Scientist: The target is a lipoprotein from Gammaproteobacteria, possibly just one domain of it.

Target sequence: MRPLTIDLHRLEYALDGRDTAEYYLDLENGEIRAVFPGEPAPGVMEKYDVQQDRYLQIEPLELAQSIAMREAFLFTQHDPIAHAVLSNALNGRKPLRTFDFKLEDFPETREAWLRYQTVQLREYAISWLHDNDLEPAGR

Starting nanobody, numbered sequentially along the chain: QVQLVETGGGLVQPGGSLRLSCTASGFIGPFQIMTWYRQAPGKQRELVAVISSDENNTNYTDSVRGRFTISRDNTKNMVYLQMNSLKPEDTAVYYCNVLFNISWGQGTQVTVSS

Here is the predicted structure of the unmutated complex.
């Protein structure tokens, strides 16, 4: 098996699960392909070549996992106003969207969240690759 | 995904101490956060403590701050919770986890009663 050049940033985006697309990793070349509602899944037209193992679906974080990441982040924050506002956002309707919207009121907290999110999504992406017996190229 | 095994719970009098241990099996990334939660009867599971992979960044829910200490051993994939000055309100089943892990262990019962 050749090493794959995988765009970790794109993998992190797919795992974050913020849109309606399904994401697939092409195991022959390391490219990540988005499939939107109403589009055929990768490999449908390849029945005669029997390339059933070429594409690996990237299962995104569930809502509860995305909330847990934000709750753990807030556990590290010391601004009591930001903590209260953002915790309330996570307990309400559309918690991820509301969290992002309320972050605009707290620039320092928002900067810390973006750094925190990047680290945690990268760690999850590495764990996801390991769980699927993959190793990114460039090592 | 990671499997978790919690140990170290028991019955203790108020003011007593317990040390909980958690063994995680499976792959854990070098910077993944490990956590302790607890669930009292009839209540929602709540986050108690978090620890970063480098062990320098810990935090606690207010009700346990100063009494509980989280620590980890990355070479053994273990996380610990030292619980001092235990109160009856600390009575719960305690669970460990790794951030993003869906599965839960059986937990370990802590009962603080006179």
């Amino acid at each position: 098996m050749r090493p794959l050049t995988i765009d970790l940033h794109r993998l992190e985006y797919a795992l974050d699960g913020r849109d309606t697309a399904e994401y697939y990793l092409d195991l022959e070349n390391g490219e990540i392909r988005a499939v939107f509602p109403g589009e055929p899944a990768p490999g449908v037209m390849e029945k005669y070549d029997v390339q059933q193992d070429r594409y690996l679906q990237i299962e995104p974080l569930e809502l509860a996992q995305s909330i847990a990441m934000r709750e753990a982040f807030l556990f590290t924050q010391h601004d009591p106003i930001a903590h209260a506002v953002l915790s309330n956002a996570l307990n309400g309707r559309k918690p991820l969207r509301t969290f992002d919207f309320k972050l605009e009121d707290f620039p320092e907290t928002r900067e810390a969240w973006l750094r925190y999110q990047t680290v945690q999504l990268r760690e999850y992406a590495i764990s996801w690759l390991h769980d699927n017996d993959l190793e990114p190229a460039g090592r | 995904q990671v499997q978790l095994v919690e140990t170290g719970g028991g019955l203790v009098q108020p003011g007593g101490s317990l040390r909980l241990s958690c063994t995680a099996s499976g792959f854990i990334g070098p910077f993944q956060i490990m956590t302790w939660y607890r669930q009292a009867p009839g209540k929602q599971r709540e986050l108690v403590a978090v620890i970063s992979s480098d062990e320098n960044n810990t935090n606690y829910t207010d009700s346990v701050r100063g009494r509980f200490t989280i620590s980890r051993d990355n070479t053994k994939n273990m996380v610990y919770l030292q619980m001092n000055s235990l109160k009856p309100e600390d009575t719960a089943v305690y669970y460990c986890n790794v951030l993003f892990n869906i599965s839960w262990g059986q937990g370990t019962q802590v009962t603080v009663s006179s």

All structures and outcomes here come from a structure prediction model, so real binding may differ.

What does Val50→Trp, in the nanobody's CDR2, do in the first round?

Colleague: It is predicted to be strongly deleterious. Val50 rests against the target's Phe75, and with tryptophan there the model cannot place the nanobody with confidence. The large indole ring probably needs more room than this spot offers. The starting design remains our template, the one each change is made on and compared with.

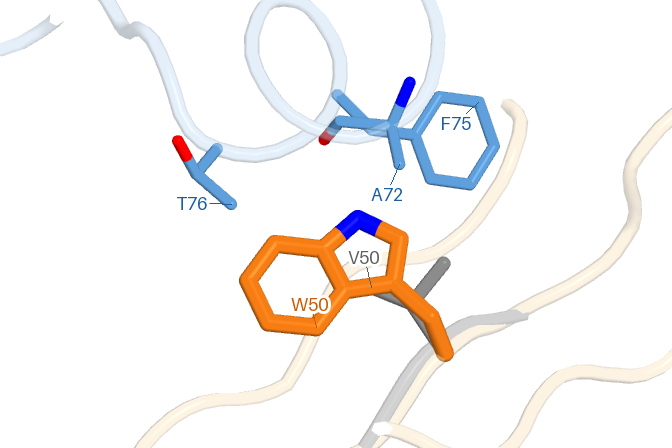
Val50→Trp laid onto the earlier design's pose near Ala72, Phe75 and Thr76, with the old side chain gray, the new one orange and target residues blue. Each close-up shows one of several predicted models, with close polar atoms joined by dashes; the discussion ignores those that don't recur across predictions.

Scientist: What about Leu99→Asn, in CDR3?

Colleague: That variant is less likely to bind, by the model. Leu99 nestles against the target's Ala68, Met69 and Gln120, a largely nonpolar surface. Asparagine yields no reliable pose, plausibly because its polar amide would give up water there and gain little in return. We keep leucine.

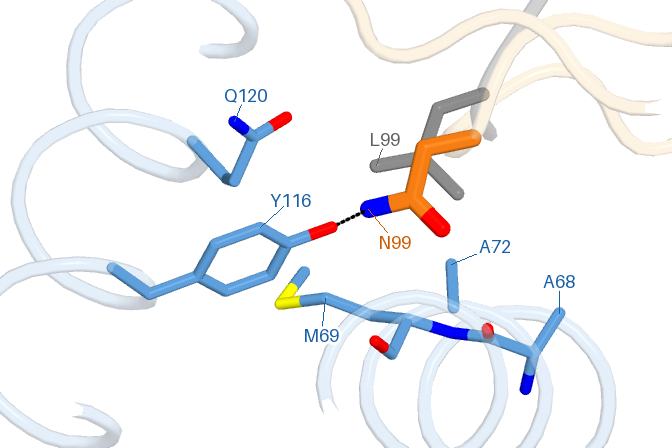
Leu99→Asn with the target's Ala68, Met69, Ala72, Tyr116 and Gln120.

Scientist: And next door, Phe100→Asp?

Colleague: The prediction is strongly deleterious. Phe100 sits among the target's Leu61, Met69, Gln120 and Tyr124, while its backbone hydrogen-bonds to Gln65. With aspartate, the binding mode becomes uncertain. Trading a broad hydrophobic ring for a small charged group likely leaves that space both underfilled and chemically mismatched, so phenylalanine stays.

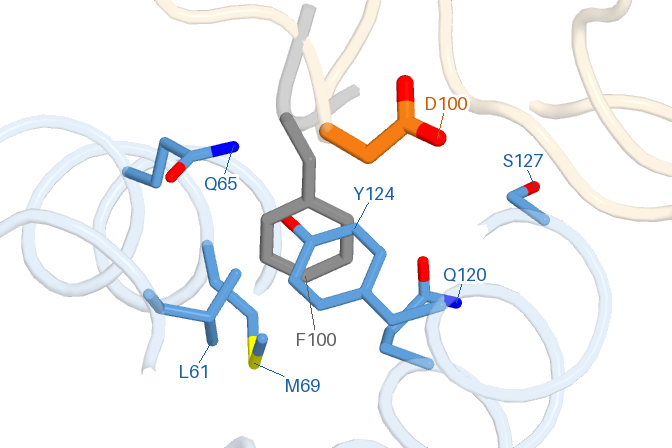
Phe100→Asp with the target's Leu61, Gln65, Met69, Gln120 and Tyr124.

Scientist: How does Phe31→Trp fare in CDR1?

Colleague: By the model, it is less likely to bind. Phe31 lies against the target's Glu123 and hydrogen-bonds to it through the backbone. Tryptophan could in principle do both, yet no dependable pose emerges. Its extra bulk may disturb the loop, though the contacts don't settle that. The template stands.

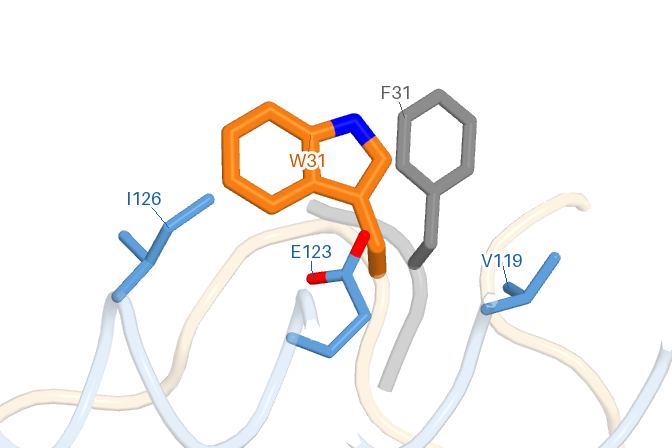
Phe31→Trp with the target's Val119, Glu123 and Ile126.

Scientist: Suppose we combine Gly29→Glu in CDR1 with Ile102→Leu in CDR3.

Colleague: The pair is much less likely to bind, by the model, and is dropped. In the template, Gly29 just grazes the target's Glu123, and Ile102 leans on the target's Gln65. The variant has no trustworthy pose. A new negative charge near Glu123 could be repelled, but this round cannot separate the two changes.

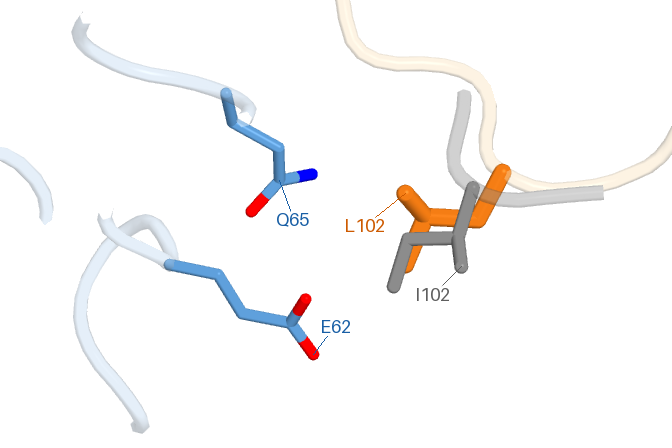
Ile102→Leu with the target's Glu62 and Gln65.

Scientist: What happens with Gly29→Tyr and Phe100→Pro?

Colleague: Together they are predicted to be strongly deleterious, and the model again finds no convincing arrangement. Proline removes the ring that contacts the target's Leu61, Met69 and Tyr124, and it constrains the backbone that bonds to Gln65. Tyrosine adds bulk where glycine had no side chain. Either could be responsible, and neither is kept.

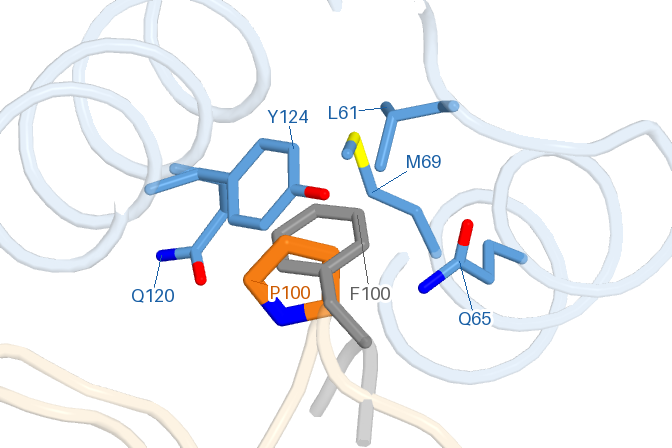
Phe100→Pro with the target's Leu61, Gln65, Met69, Gln120 and Tyr124.

Scientist: And Phe31→Ile together with Val50→Tyr?

Colleague: This combination is predicted to be deleterious, so the template is unchanged. The original residues touch the target's Glu123 and Phe75, respectively, and the variant cannot be positioned reliably. Tyrosine may crowd Phe75, as tryptophan seems to, but the branched isoleucine in CDR1 could also contribute.

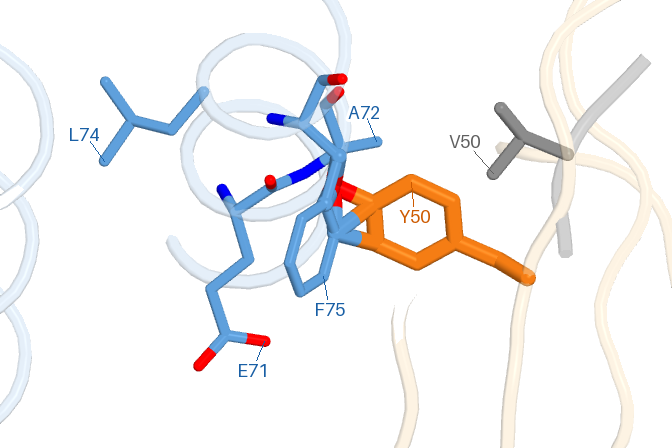
Val50→Tyr with the target's Glu71, Ala72, Leu74 and Phe75.

Scientist: What does Gly29→Asn do on its own?

Colleague: It makes the nanobody less likely to bind, by the model, and leaves the pose in doubt. Since Gly29 hardly reaches the target's Glu123, lost contact is a poor explanation. Glycine may instead allow a backbone shape or a close approach that a side chain hinders. We retain it.

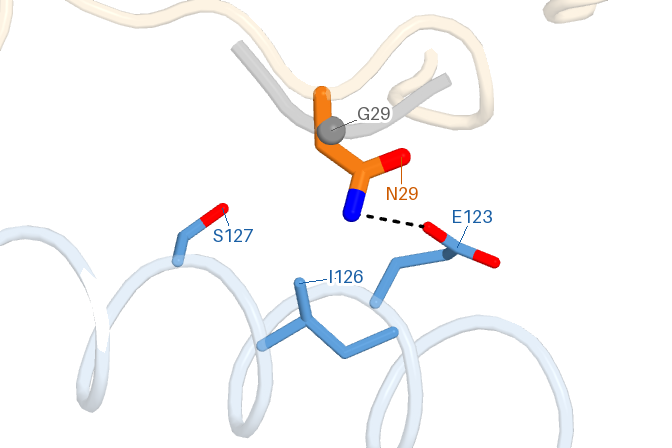
Gly29→Asn with the target's Glu123, Ile126 and Ser127.

Scientist: Next comes Ile33→Val in CDR1, with Ser53→Gly in CDR2.

Colleague: These are predicted to be strongly beneficial. Val33 keeps isoleucine's packing against the target's Tyr116 and Gln120 and adds a backbone hydrogen bond to Gln120. The backbone of the nanobody's Phe31 now bonds to Gln120 too. Position 53 makes no lasting contact with the target before or after.

Valine is one carbon smaller and may let CDR1 settle closer, while glycine might relax CDR2. We cannot credit either alone, and both enter the new template.

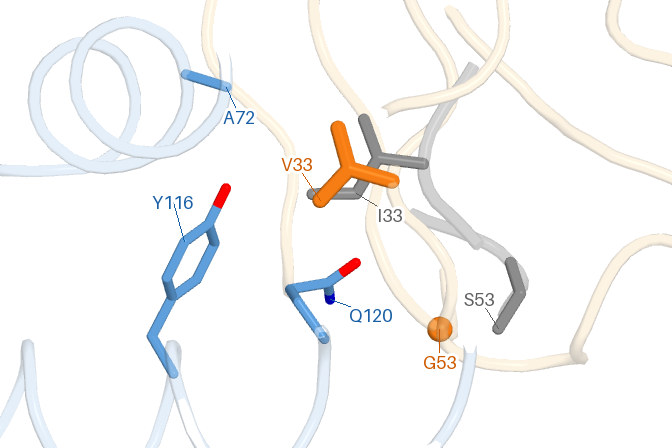
Ile33→Val and Ser53→Gly with the target's Ala72, Tyr116 and Gln120.

Scientist: On that template, what about Ile102→Lys?

Colleague: The predicted effect is neutral. Lysine preserves the contact with the target's Gln65 and forms a salt bridge with Glu62. Such a pairing can add little when water competes for both charges and a flexible side chain has to be held still, which may be the case here. Isoleucine stays.

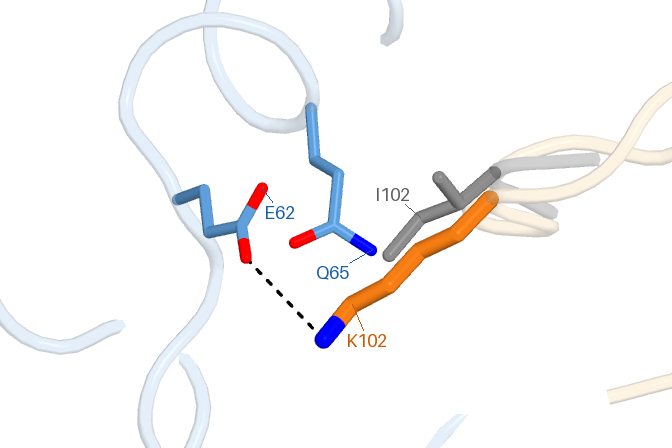
Ile102→Lys with the target's Glu62 and Gln65.

Scientist: How about Phe31→Asp with Phe100→Trp?

Colleague: That design is less likely to bind, by the model. Asp31 keeps the backbone bond to the target's Gln120 and still touches Glu123, but now two negative charges sit close together. Trp100 retains the target's Gln65 and Tyr124 as partners while losing the packing on Leu61, Met69 and Gln120.

Elsewhere, the nanobody's Phe27 gains a backbone bond to the target's Ser127, and its Leu99 reaches Tyr116. Repulsion, poorer packing or both presumably outweigh those gains, and the pair is set aside.

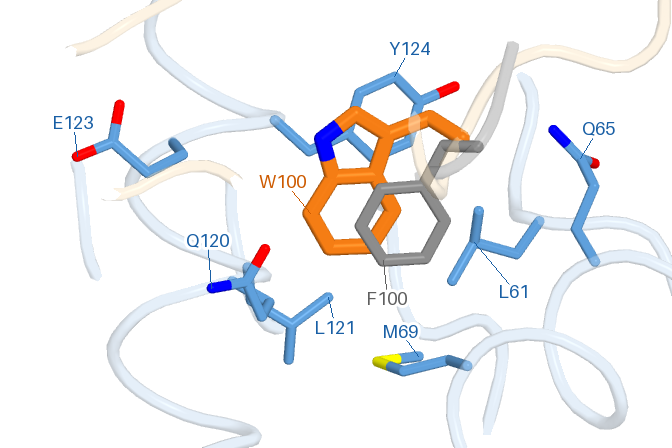
Phe100→Trp with the target's Leu61, Gln65, Met69, Gln120 and Tyr124.

Scientist: And Phe31→Ser alone?

Colleague: It is predicted to be neutral. Ser31 still touches the target's Glu123, and its backbone bonds to both Gln120 and Glu123. The nanobody's Leu99 also picks up contact with the target's Ala68. Apparently the ring is dispensable in this template, perhaps because the backbone does much of the work. With no clear gain, we keep Phe31.

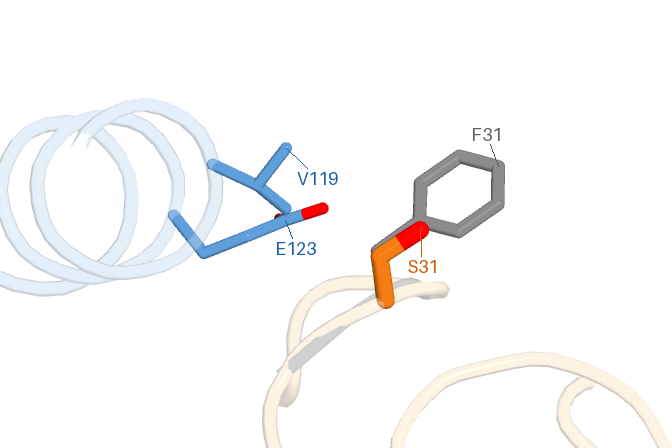
Phe31→Ser with the target's Val119 and Glu123.

Scientist: What do Phe31→Tyr and Ile102→Leu do together?

Colleague: The variant is about as likely to bind as the template, by the model, and is not adopted. Tyr31 reproduces phenylalanine's contacts with the target's Gln120 and Glu123. Leu102 touches the target's Glu62 as well as Gln65, and Leu99 again meets Ala68. Leucine's apparent tolerance here casts suspicion on Gly29→Glu in the earlier pairing, although the template has since changed.

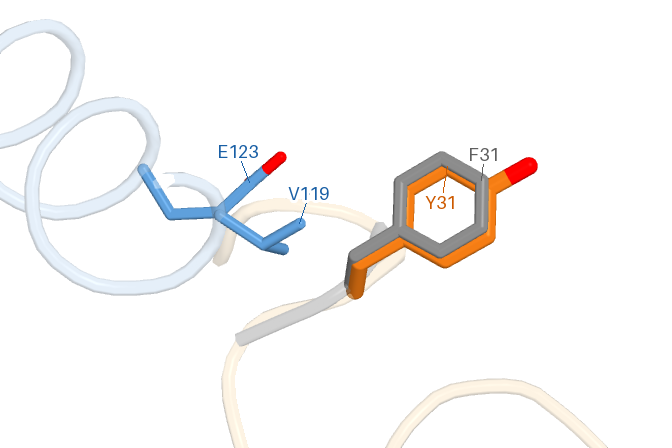
Phe31→Tyr with the target's Val119 and Glu123.

Scientist: What about Gln32→Met, also in CDR1?

Colleague: That change is predicted to be beneficial. Gln32 lies against the target's Glu123, and methionine holds that contact while extending to Tyr124. Its flexible, nonpolar, sulfur-containing chain likely suits the aromatic ring better than a polar amide does. Met32 joins the template.

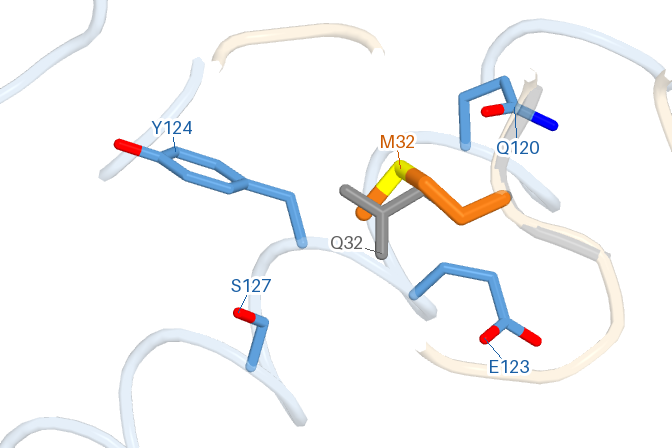
Gln32→Met with the target's Gln120, Glu123, Tyr124 and Ser127.

Scientist: Does Ser52→Thr, in CDR2, make a difference?

Colleague: It comes out neutral in the prediction. Neither serine nor threonine is in steady contact with the target, so the added methyl group probably has nothing there to engage. The template keeps serine.

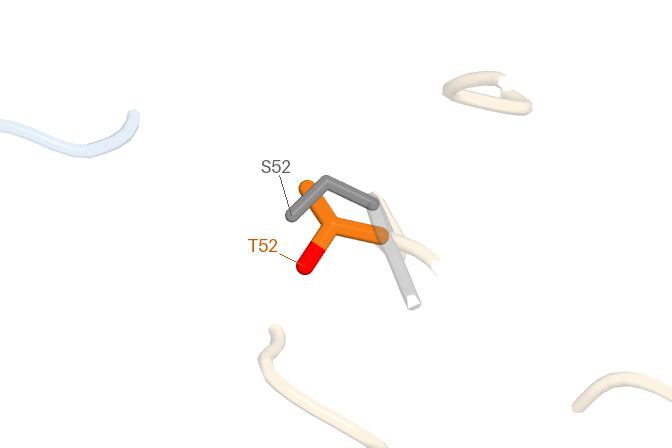
Ser52→Thr, with no target residue near enough to be drawn.

Scientist: And Gly29→Arg with Ile102→Phe?

Colleague: The two together are predicted to be deleterious. Where glycine only brushes the target's Glu123, Arg29 forms a salt bridge with it and packs against both Glu123 and Ile126. Phe102 rests on the target's Gln65, which isoleucine scarcely reaches in this template. The nanobody's Phe31 also gains a backbone bond to Glu123, but its Phe27 loses contact with Ile126.

Arginine may displace Phe27 or strain the loop. That would fit the poor showing of every variant lacking Gly29, but Phe102 cannot be excluded. Neither change is kept.

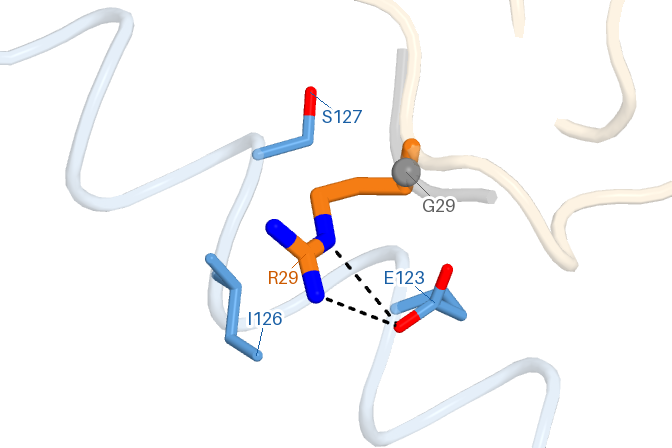
Gly29→Arg with the target's Glu123, Ile126 and Ser127.

Scientist: Which design is best overall?

Colleague: The one carrying Gln32→Met, Ile33→Val and Ser53→Gly. By the model, it is much more likely to bind than the starting nanobody, though confidence in its interface is only moderate.

Final sequence: QVQLVETGGGLVQPGGSLRLSCTASGFIGPFMVMTWYRQAPGKQRELVAVISGDENNTNYTDSVRGRFTISRDNTKNMVYLQMNSLKPEDTAVYYCNVLFNISWGQGTQVTVSS

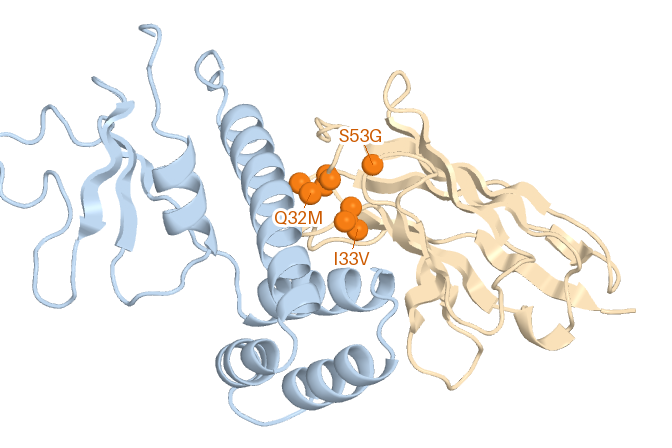
The whole final complex, with the target pale blue, the nanobody pale orange and the side chains that differ from the start as orange spheres.

Scientist: So what does this target want from a binder?

Colleague: The predictions favor close nonpolar packing on its helices, supported by backbone hydrogen bonds. In CDR3, that means phenylalanine at 100, against the target's Leu61, Met69, Gln120 and Tyr124, with a backbone bond to Gln65. Beside it, a hydrophobic leucine at 99 covers Met69 and Gln120.

In CDR1, they favor methionine at 32, reaching the target's Tyr124, and compact valine at 33, against Tyr116 and Gln120, though valine's benefit is seen only alongside Gly53. The backbones of positions 31 and 33 bond to the target's Gln120, and Phe27 lies across its Ile126, Ser127 and His130.

The target's Phe75 is met by the nanobody's small Val50, framework residues Leu47 and Thr61, and a hydrogen bond from Asn59. The nanobody's Gln1 adds a backbone bond to the target's Asp131. Like Phe27, those last four positions are untested.

The predictions argue against large aromatics at 50, polar replacements at 99 or 100, tryptophan at 31 and giving up Gly29. Acidic residues near the target's Glu123 are suspect too, though they appear only in paired changes. Positions 52 and 102 allow some variation, as does 31 with serine or tyrosine, but neither design with an added salt bridge is predicted to bind better.